Interviewer: The target is an HNH endonuclease family protein from Streptomyces: MTSRGGHHPCCCRRRPCNGCNTRAEVLLTEAVTAPAVGPNCVLTGGVWYSPYDDQYLDSTRKLDVDHLVPLAEAWDSGASAWTPAEREAYANDLDDPRALIAVSAASNRSKADKDPSTWMPPHAGYRCQYLTDWIADKIRYGLTVDPAEHTALTEGLAHCPDQPVTVTLAR

The starting minibinder is: MDKEEAFKKIKKLSKKEKEELVELADKNSGFIIDGSGYDKDGNPTDTQLKFAQMSLLMTNMEAFEKWLKKYLKK

Backbone model:
Amino acid sequence: MTSRGGHHPCCCRRRPCNGCNTRAEVLLTEAVTAPAVGPNCVLTGGVWYSPYDDQYLDSTRKLDVDHLVPLAEAWDSGASAWTPAEREAYANDLDDPRALIAVSAASNRSKADKDPSTWMPPHAGYRCQYLTDWIADKIRYGLTVDPAEHTALTEGLAHCPDQPVTVTLAR
Amino acid sequence: MDKEEAFKKIKKLSKKEKEELVELADKNSGFIIDGSGYDKDGNPTDTQLKFAQMSLLMTNMEAFEKWLKKYLKK
């Protein structure tokens, strides 16, 4: 068993000591088939599953690491008033798997900075999880929800099974 | 200048200037959008530029503002 008490305290996410930035850490965590890790965290091989469009991808070039609630949405929903440290913590949140997700670049281009009122994952089987994760991320950071977004969340979740969601507040 | 006004100016920049923004974001924020971040001619897409702007605003606002000032005086 390899439990790693991280020795990350000497570096922030912008200047990682081990060469693995936030994108690389998410790719390593979410791989269906693990890539090989070379010097400076160069990843080779691996397979990932994109739940946005139900696709398996075998090259990191085809993947984006997406903020499920986009950075622009967070900015508009309250982050513009946060301290720089708080904004950086949002951008590089590796402590909640709902915050950052590896997905196909194609589906992420379609999503861009849209919310559920203007975009939903094309993979219908993922939509309930997507909406639940969106809400969890907003609760975790105390982000606001506008009326169109609220309507889309309410209507979308009306067709989903009830299940409890645990959220650890980040602020 | 708010982020929407800044983005309108960013969209009008040359390919080289847009690539400067993406590189700045890569160096200062820890990640960029790969894959669909460039069109067939190698230009950063609007999605890539918006992500670069937002990642800098979230992680290093001073670097973004300094970079943007080079173009506000035009």
């Amino acid at each position: 068993m390899t439990s790693r008490g991280g020795h990350h305290p000497c570096c922030c996410r912008r200047r990682p000591c081990n060469g693995c930035n936030t994108r690389a850490e998410v790719l390593l965590t979410e791989a269906v088939t693990a890539p090989a890790v070379g010097p400076n965290c160069v990843l080779t091989g691996g397979v990932w599953y994109s739940p946005y469009d139900d696709q398996y991808l075998d090259s990191t070039r085809k993947l984006d690491v997406d903020h499920l609630v986009p950075l622009a949405e967070a900015w508009d929903s309250g982050a513009s008033a946060w301290t720089p440290a708080e904004r950086e913590a949002y951008a590089n949140d590796l402590d909640d798997p709902r915050a950052l997700i590896a997905v196909s670049a194609a589906s992420n281009r379609s999503k861009a900075d849209k919310d559920p009122s203007t975009w939903m994952p094309p993979h219908a089987g993922y939509r309930c999880q997507y909406l639940t994760d969106w809400i969890a991320d907003k609760i975790r950071y105390g982000l606001t929800v506008d009326p169109a977004e609220h309507t889309a969340l309410t209507e979308g979740l009306a067709h989903c099974p009830d299940q409890p969601v645990t959220v650890t507040l980040a602020r | 200048m708010d982020k929407e006004e800044a983005f309108k100016k960013i969209k009008k920049l040359s390919k080289k200037e847009k690539e400067e923004l993406v590189e700045l974001a890569d160096k200062n924020s820890g990640f960029i959008i790969d894959g669909s971040g460039y069109d067939k001619d190698g230009n950063p897409t609007d999605t890539q530029l918006k992500f670069a702007q937002m990642s800098l605003l979230m992680t290093n606002m001073e670097a973004f503002e300094k970079w943007l000032k080079k173009y506000l005086k035009k």

No binder here has been made or tested, so all structures and outcomes are computed predictions.

The first round changes binder Ile32 to Ala and Thr59 to Ser. Ile32, in a loop, grazes target Arg23, while Thr59, in helix 3, brushes target Glu88, Ala91 and Asn92. Is binding lower or higher afterward?

Designer: Lower, by prediction, so the starting design remains the parent, the one we build on. Both new residues make only glancing contacts, and binder Phe51 loses its packing against target Leu71, which may explain the drop.

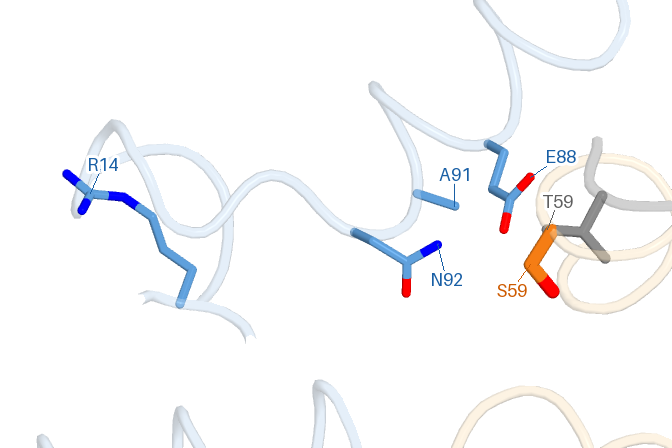
Thr59 to Ser, with the old side chain gray, the new one orange, and target Arg14, Glu88, Ala91 and Asn92 blue. Dashes in these pictures mark polar contacts in a single prediction; the discussion ignores those that don't recur across predictions.

Interviewer: Binder Met58, in helix 3, nestles among target Leu71, Ala79, Arg87 and Tyr90, with a backbone hydrogen bond to Glu88. Does Met58 to Val make this a weaker binder?

Designer: Yes, far weaker in the prediction, with no reliable bound arrangement. Short, branched valine probably cannot reach as far into that pocket as methionine.

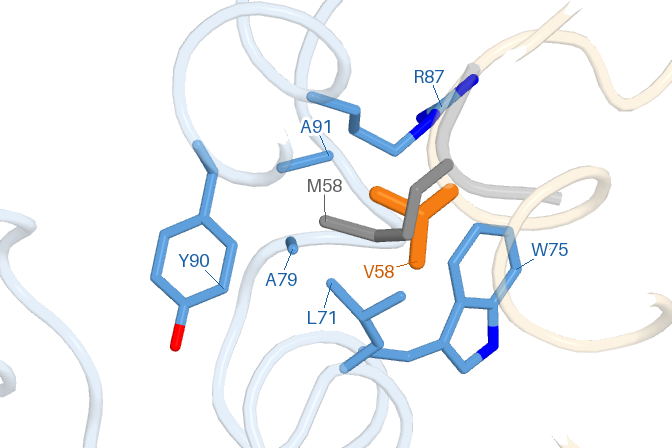
Met58 to Val among target Leu71, Trp75, Ala79, Arg87 and Tyr90.

Interviewer: Does Ile32 to Ala alone, at the loop position grazing target Arg23, weaken or strengthen binding?

Designer: Neither; predicted binding is about steady, and the parent stays. Alanine grazes the same arginine. That suggests the first round's loss involves Thr59 to Ser, alone or in combination.

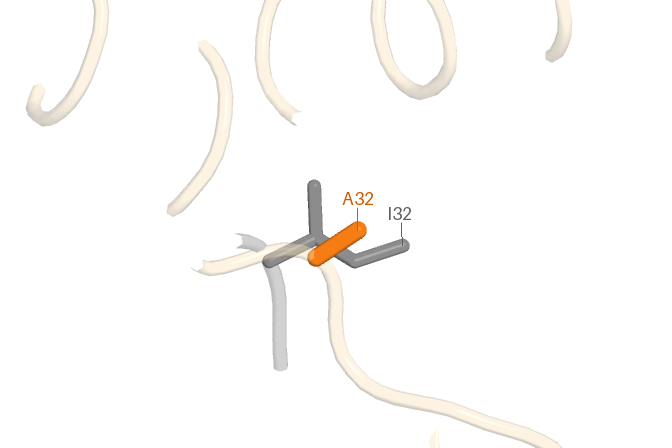
Ile32 to Ala, with no target residue near enough to draw.

Interviewer: Binder loop residue Ser29 skims target Asn92, and Asn60, in another loop, has no lasting contact. Would Ser29 to Leu with Asn60 to Gln help or hurt?

Designer: Hurt, as modelled. Leu29 rests against target Ala91 and Gln60 stays free, but binder Phe51 loses its packing on target Leu71. That may outweigh the new contact, though neither mutation can be singled out.

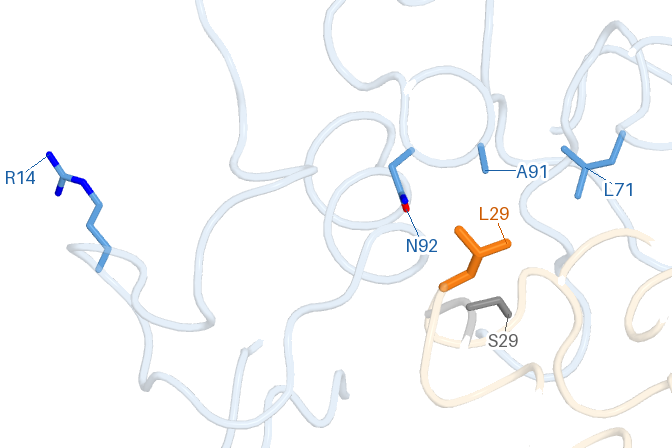
Ser29 to Leu near target Leu71, Ala91 and Asn92.

Interviewer: Binder Lys3, in helix 1, lies against target Trp75 and forms a salt bridge with Asp76. Binder Asp34, in the loop, touches and pairs with target Arg23. Lys3 to Gly with Asp34 to Met: keep or toss?

Designer: Toss; predicted binding worsens sharply, and no dependable complex emerges. Removing both salt bridges is a plausible cause, and glycine may also loosen the helix.

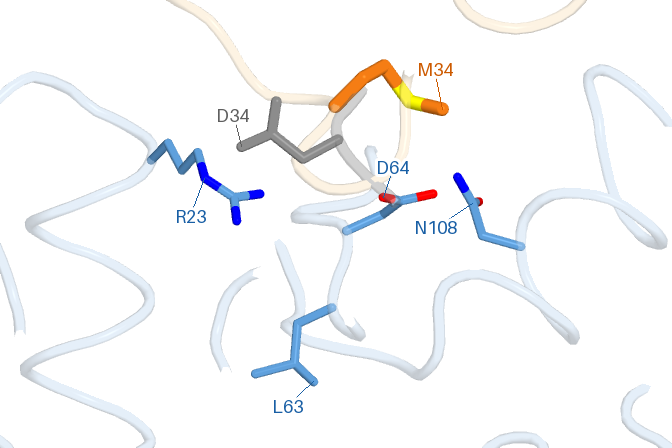
Asp34 to Met near target Arg23, Leu63, Asp64 and Asn108.

Interviewer: Binder loop residue Ser36 hydrogen-bonds to the backbone of target Ala105 and leans on Arg109. Is Ser36 to Val, with pocket-filling Met58 to Asn, harmful or helpful?

Designer: Very harmful, the prediction suggests, leaving the binder's placement uncertain. Valine lacks serine's hydroxyl, and asparagine is short and polar for a largely greasy pocket. Either could be responsible.

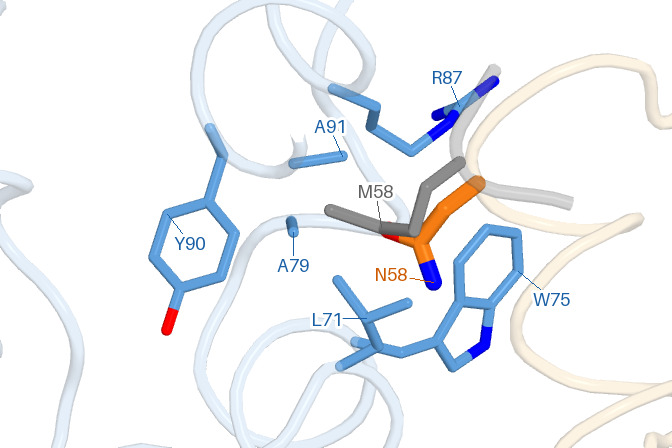
Met58 to Asn among target Leu71, Trp75, Ala79, Arg87 and Tyr90.

Interviewer: The backbone of binder loop residue Gly30 hydrogen-bonds to target Asn21, and Phe51, in helix 3, rests on target Leu71. Is binding lower or higher after Gly30 to Leu and Phe51 to His?

Designer: It is predicted to be lower. Leu30 meets target Thr22 and Asn92 but lacks glycine's hydrogen bond, and His51 only brushes target His67 and Leu71. Binder Met58 also loses its backbone bond to target Glu88. The new packing apparently fails to compensate.

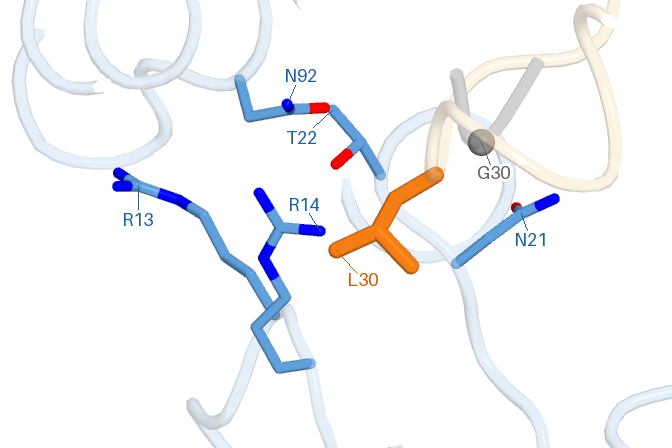
Gly30 to Leu near target Asn21, Thr22 and Asn92.

Interviewer: Binder Asn28, in helix 2, has no stable contact. In helix 3, Met54 covers target Leu71, Ala72 and Trp75, and Leu57 touches that same tryptophan. Do Asn28 to Trp, Met54 to Leu and Leu57 to Tyr make a weaker binder?

Designer: Yes, a much weaker one is expected, with no trustworthy fit to inspect. Reshaping the side chains around target Trp75 may spoil the packing, but the individual effects are unknown.

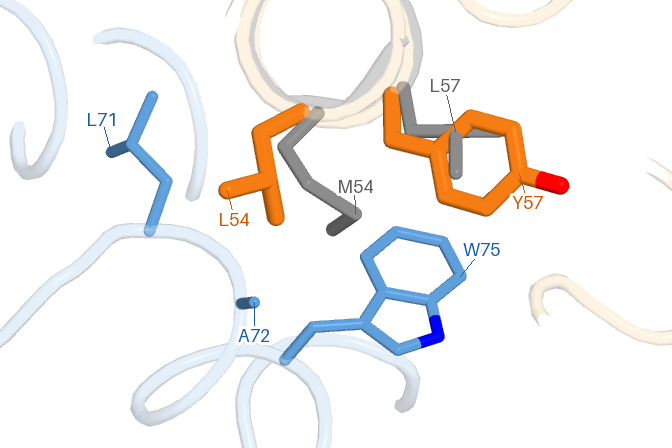
Met54 to Leu and Leu57 to Tyr, overlaid on the earlier design's pose, beside target Leu71, Ala72 and Trp75.

Interviewer: Binder loop residue Phe31 sits against target Thr22, His67 and Ala91. Does Phe31 to Leu weaken or strengthen binding?

Designer: Neither; computed binding hardly moves, so Phe31 stays. Leucine reaches the same partners, and binder Thr59 gains packing on target Glu88. A sizeable hydrophobic side chain seems sufficient here, even without a ring.

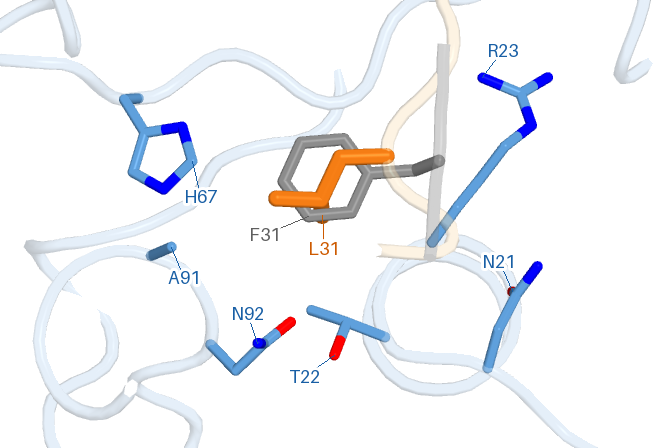
Phe31 to Leu beside target Thr22, His67 and Ala91.

Interviewer: Would Phe51 to Trp, enlarging the binder's ring that rests on target Leu71, help or hurt?

Designer: Help, according to the prediction, and this becomes the parent. Trp51 lies against different target residues, Asn108, Arg109 and Ala112. Its broader ring probably covers that patch well.

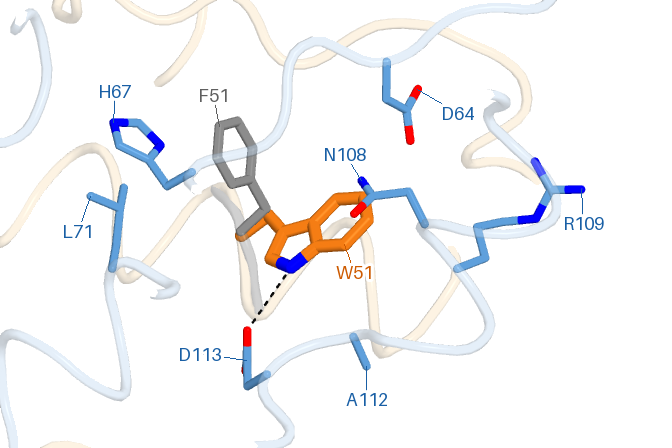
Phe51 to Trp near target Leu71, Asn108, Arg109 and Ala112.

Interviewer: Now Trp51 to Ile, replacing the ring on that patch: keep or toss?

Designer: Toss; modelled binding falls steeply. Ile51 merely skims target Asn108, although binder Thr59 gains packing on target Glu88. In this parent, isoleucine seems too small to replace the ring's contacts.

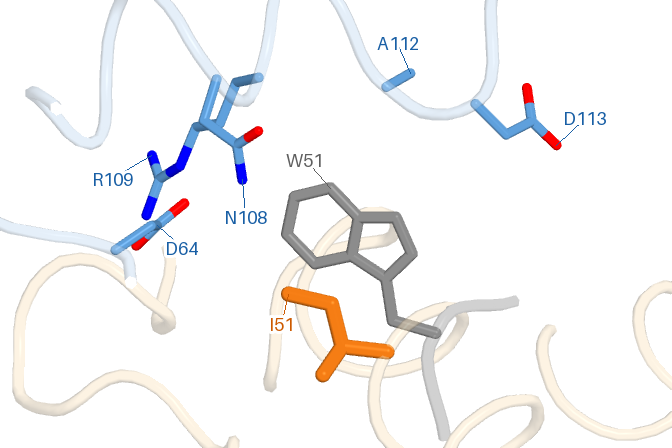
Trp51 to Ile near target Asn108, Arg109 and Ala112.

Interviewer: Binder Lys9, in helix 1, has no regular partner, Ile32 now presses on target Arg23, and Met61, in helix 4, touches target Trp75. Are Lys9 to Leu, Ile32 to Gly and Met61 to Lys harmful or helpful together?

Designer: Helpful, by prediction, and all three enter the parent. Leu9 stays free, Gly32 grazes target Asn21, and Lys61 keeps the tryptophan contact. Binder Ser29 and Phe31 gain backbone hydrogen bonds to target Asn92 and Arg23, respectively, and binder Lys3 reaches target Ala72. However, binder Trp51 leaves target Asn108, and binder Met58 loses its bond to target Glu88. Glycine may let the loop settle, but no mutation earns the credit alone.

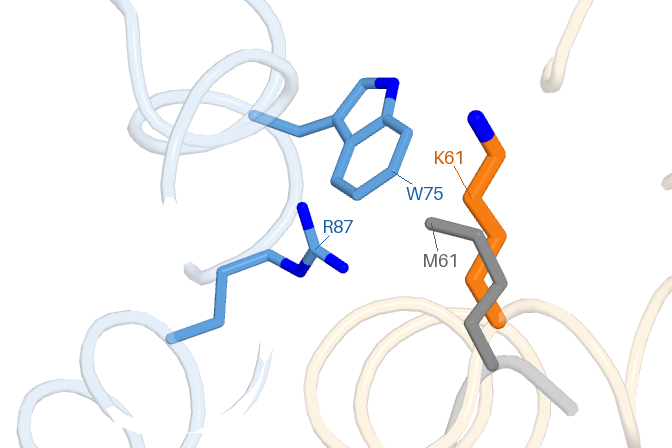
Met61 to Lys beside target Trp75 and Arg87.

Interviewer: Binder Lys3 contacts target Ala72, Trp75 and Asp76, Gly32 grazes target Asn21, and Thr59 leans on target Glu88. Is binding lower or higher after Lys3 to Tyr, Gly32 to Tyr and Thr59 to His?

Designer: Far lower in the prediction, without a convincing bound position. Tyrosine cannot replace lysine's salt bridge, and the added rings may crowd the interface.

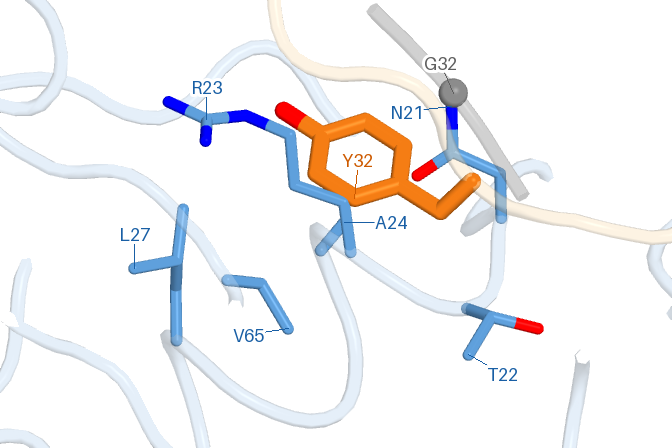
Gly32 to Tyr, overlaid on the earlier design's pose, near target Asn21, Thr22, Arg23 and Val65.

Interviewer: Binder Met58 now touches target Leu71, Trp75, Ala79, Arg87 and Tyr90, and its backbone bonds to that arginine. Does Met58 to Leu make a weaker binder?

Designer: Yes, weaker as computed. Leucine keeps packing against target Leu71, Trp75 and Arg87 but loses Ala79, Tyr90 and the hydrogen bond. As with valine, being hydrophobic seems insufficient without methionine's reach.

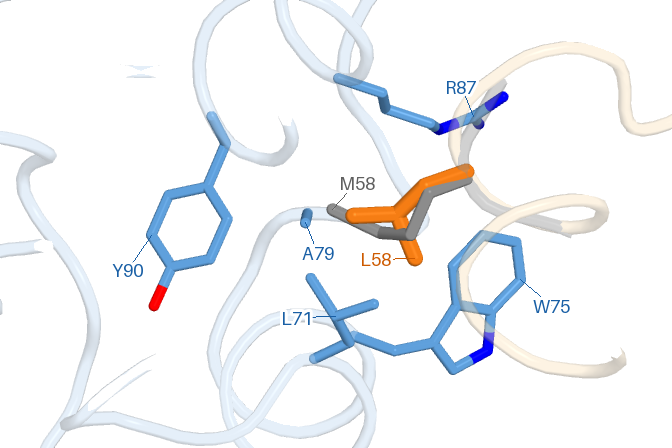
Met58 to Leu among target Leu71, Trp75, Ala79, Arg87 and Tyr90.

Interviewer: Take Gly32 to Phe, Met54 to Asp and Thr59 to Ser. The glycine skims target Asn21, the methionine covers target Leu71, Ala72 and Trp75, and the threonine meets target Glu88. Does this weaken or strengthen binding?

Designer: It greatly weakens predicted binding, and the binder shifts. All three new residues touch only lightly, and binder Phe31 loses its backbone bond to target Arg23. A charged aspartate facing a hydrophobic patch is a likely contributor, though its effect is not isolated.

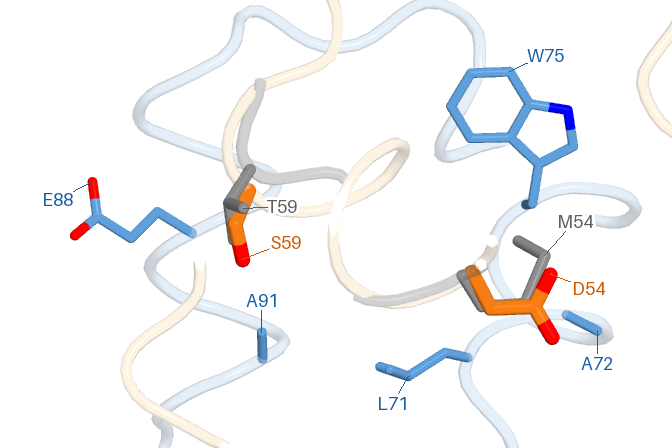
Met54 to Asp and Thr59 to Ser near target Leu71, Ala72, Trp75 and Glu88.

Interviewer: Binder loop residue Gly35 brushes target Arg23, Thr60, Arg61 and Leu63, while binder Trp51 has no persistent contact in this parent. Would Gly35 to Thr with Trp51 to Ile help or hurt?

Designer: Help, as modelled, and both join the parent. Thr35 has no lasting partner and Ile51 grazes target Asn108, so their own contacts don't explain the gain. Elsewhere, binder Gly30 and Phe31 gain backbone bonds to target Thr22 and Asn92, respectively. Binder Asp34 no longer sits against like-charged target Asp64, though binder Ser36 loses its bond to that residue. The loop may fit better overall, and replacing tryptophan probably costs less than before because its packing is already gone.

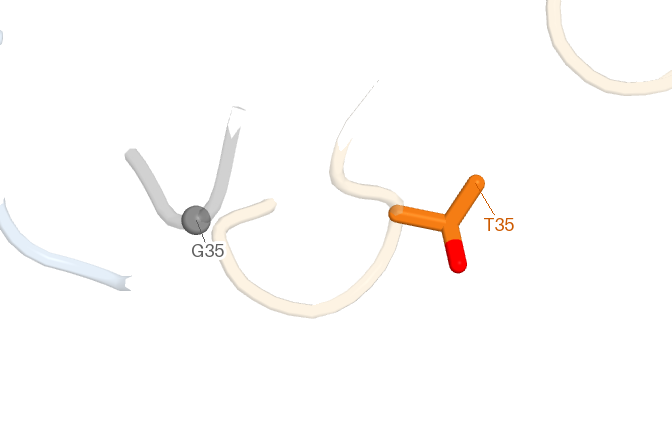
Gly35 to Thr, with the old binder overlaid on the new pose and no target residue near enough to draw.

Interviewer: Binder Asp34 forms a salt bridge with target Arg23, while binder Met54 and Leu57 cover the patch around target Trp75. Asp34 to Gln, Met54 to Ile and Leu57 to Tyr: keep or toss?

Designer: Toss; expected binding is much worse. Gln34 hydrogen-bonds to target Arg23 and Val65, Ile54 and Tyr57 keep their packing partners, and Tyr57 adds a backbone bond to target Arg87. But the salt bridge goes, as does the one between binder Lys50 and target Asp113. Extra hydrogen bonds may not repay those lost charge pairs.

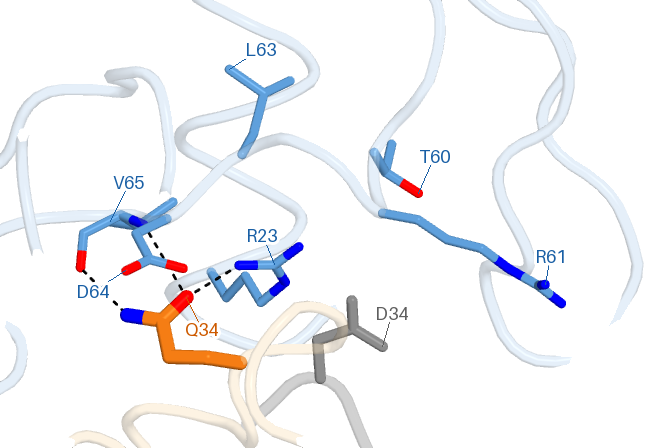
Asp34 to Gln near target Arg23, Asp64 and Val65.

Interviewer: Binder Ser36 now hydrogen-bonds to target Arg61. In helix 3, Lys50 pairs with target Asp113 and Leu57 rests on target Trp75. Are Ser36 to Ile, Lys50 to Glu and Leu57 to Met harmful or helpful?

Designer: Harmful, the prediction suggests. Ile36 loses the hydrogen bonds and only skims target Arg23 and Asp64, while Glu50 puts a negative charge beside target Asp113. Both plausibly cost something, even though Met57 keeps the tryptophan contact and binder Thr47 gains packing on target Arg109.

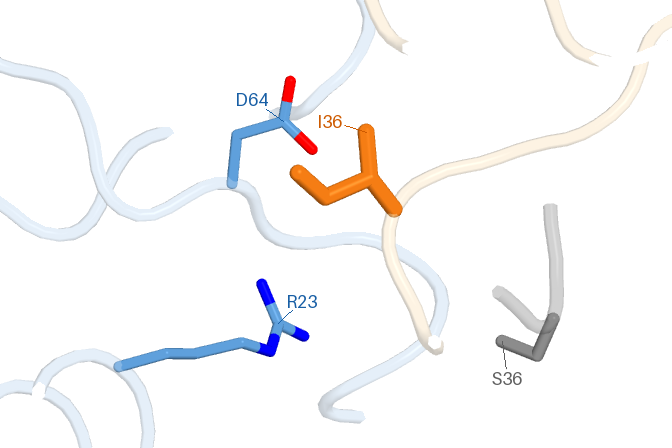
Ser36 to Ile, with the old binder overlaid on the new pose, near target Arg23 and Asp64.

Interviewer: Which design comes out best overall?

Designer: The current parent, predicted to bind far better than the start, with a confidently modelled interface. It carries Lys9 to Leu, Ile32 to Gly, Gly35 to Thr, Phe51 to Ile and Met61 to Lys.

Its sequence is: MDKEEAFKLIKKLSKKEKEELVELADKNSGFGIDTSGYDKDGNPTDTQLKIAQMSLLMTNKEAFEKWLKKYLKK

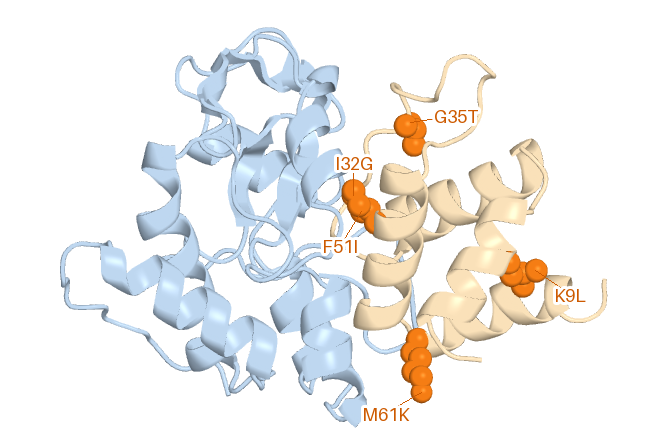
The final complex, with the target pale blue, the binder pale orange, and side chains that differ from the start as orange spheres.

Interviewer: What does this target want from a binder?

Designer: The predictions favor long, flexible hydrophobic side chains around target Leu71 and Trp75. Binder Met58 is the clearest case, reaching on to target Ala79 and Tyr90. Binder Met54 and Leu57 complete the patch, though their evidence comes from combined mutations.

Around it, they favor keeping complementary charges: binder Lys3 with target Asp76, binder Asp34 with target Arg23, and binder Lys50 with target Asp113. They also favor a loop whose backbone bonds to target Thr22, Arg23 and Asn92, with Phe at binder position 31, where Leu also appears tolerable, a small residue at 32, and Ser36 free to hydrogen-bond. Binder position 51 depends on context, with tryptophan apparently valuable only while its ring lies against the target.

The predictions disfavor shorter or branched residues at binder position 58, along with combinations that put charge at 54, add rings at 32 or give up salt bridges, even when new contacts appear in exchange.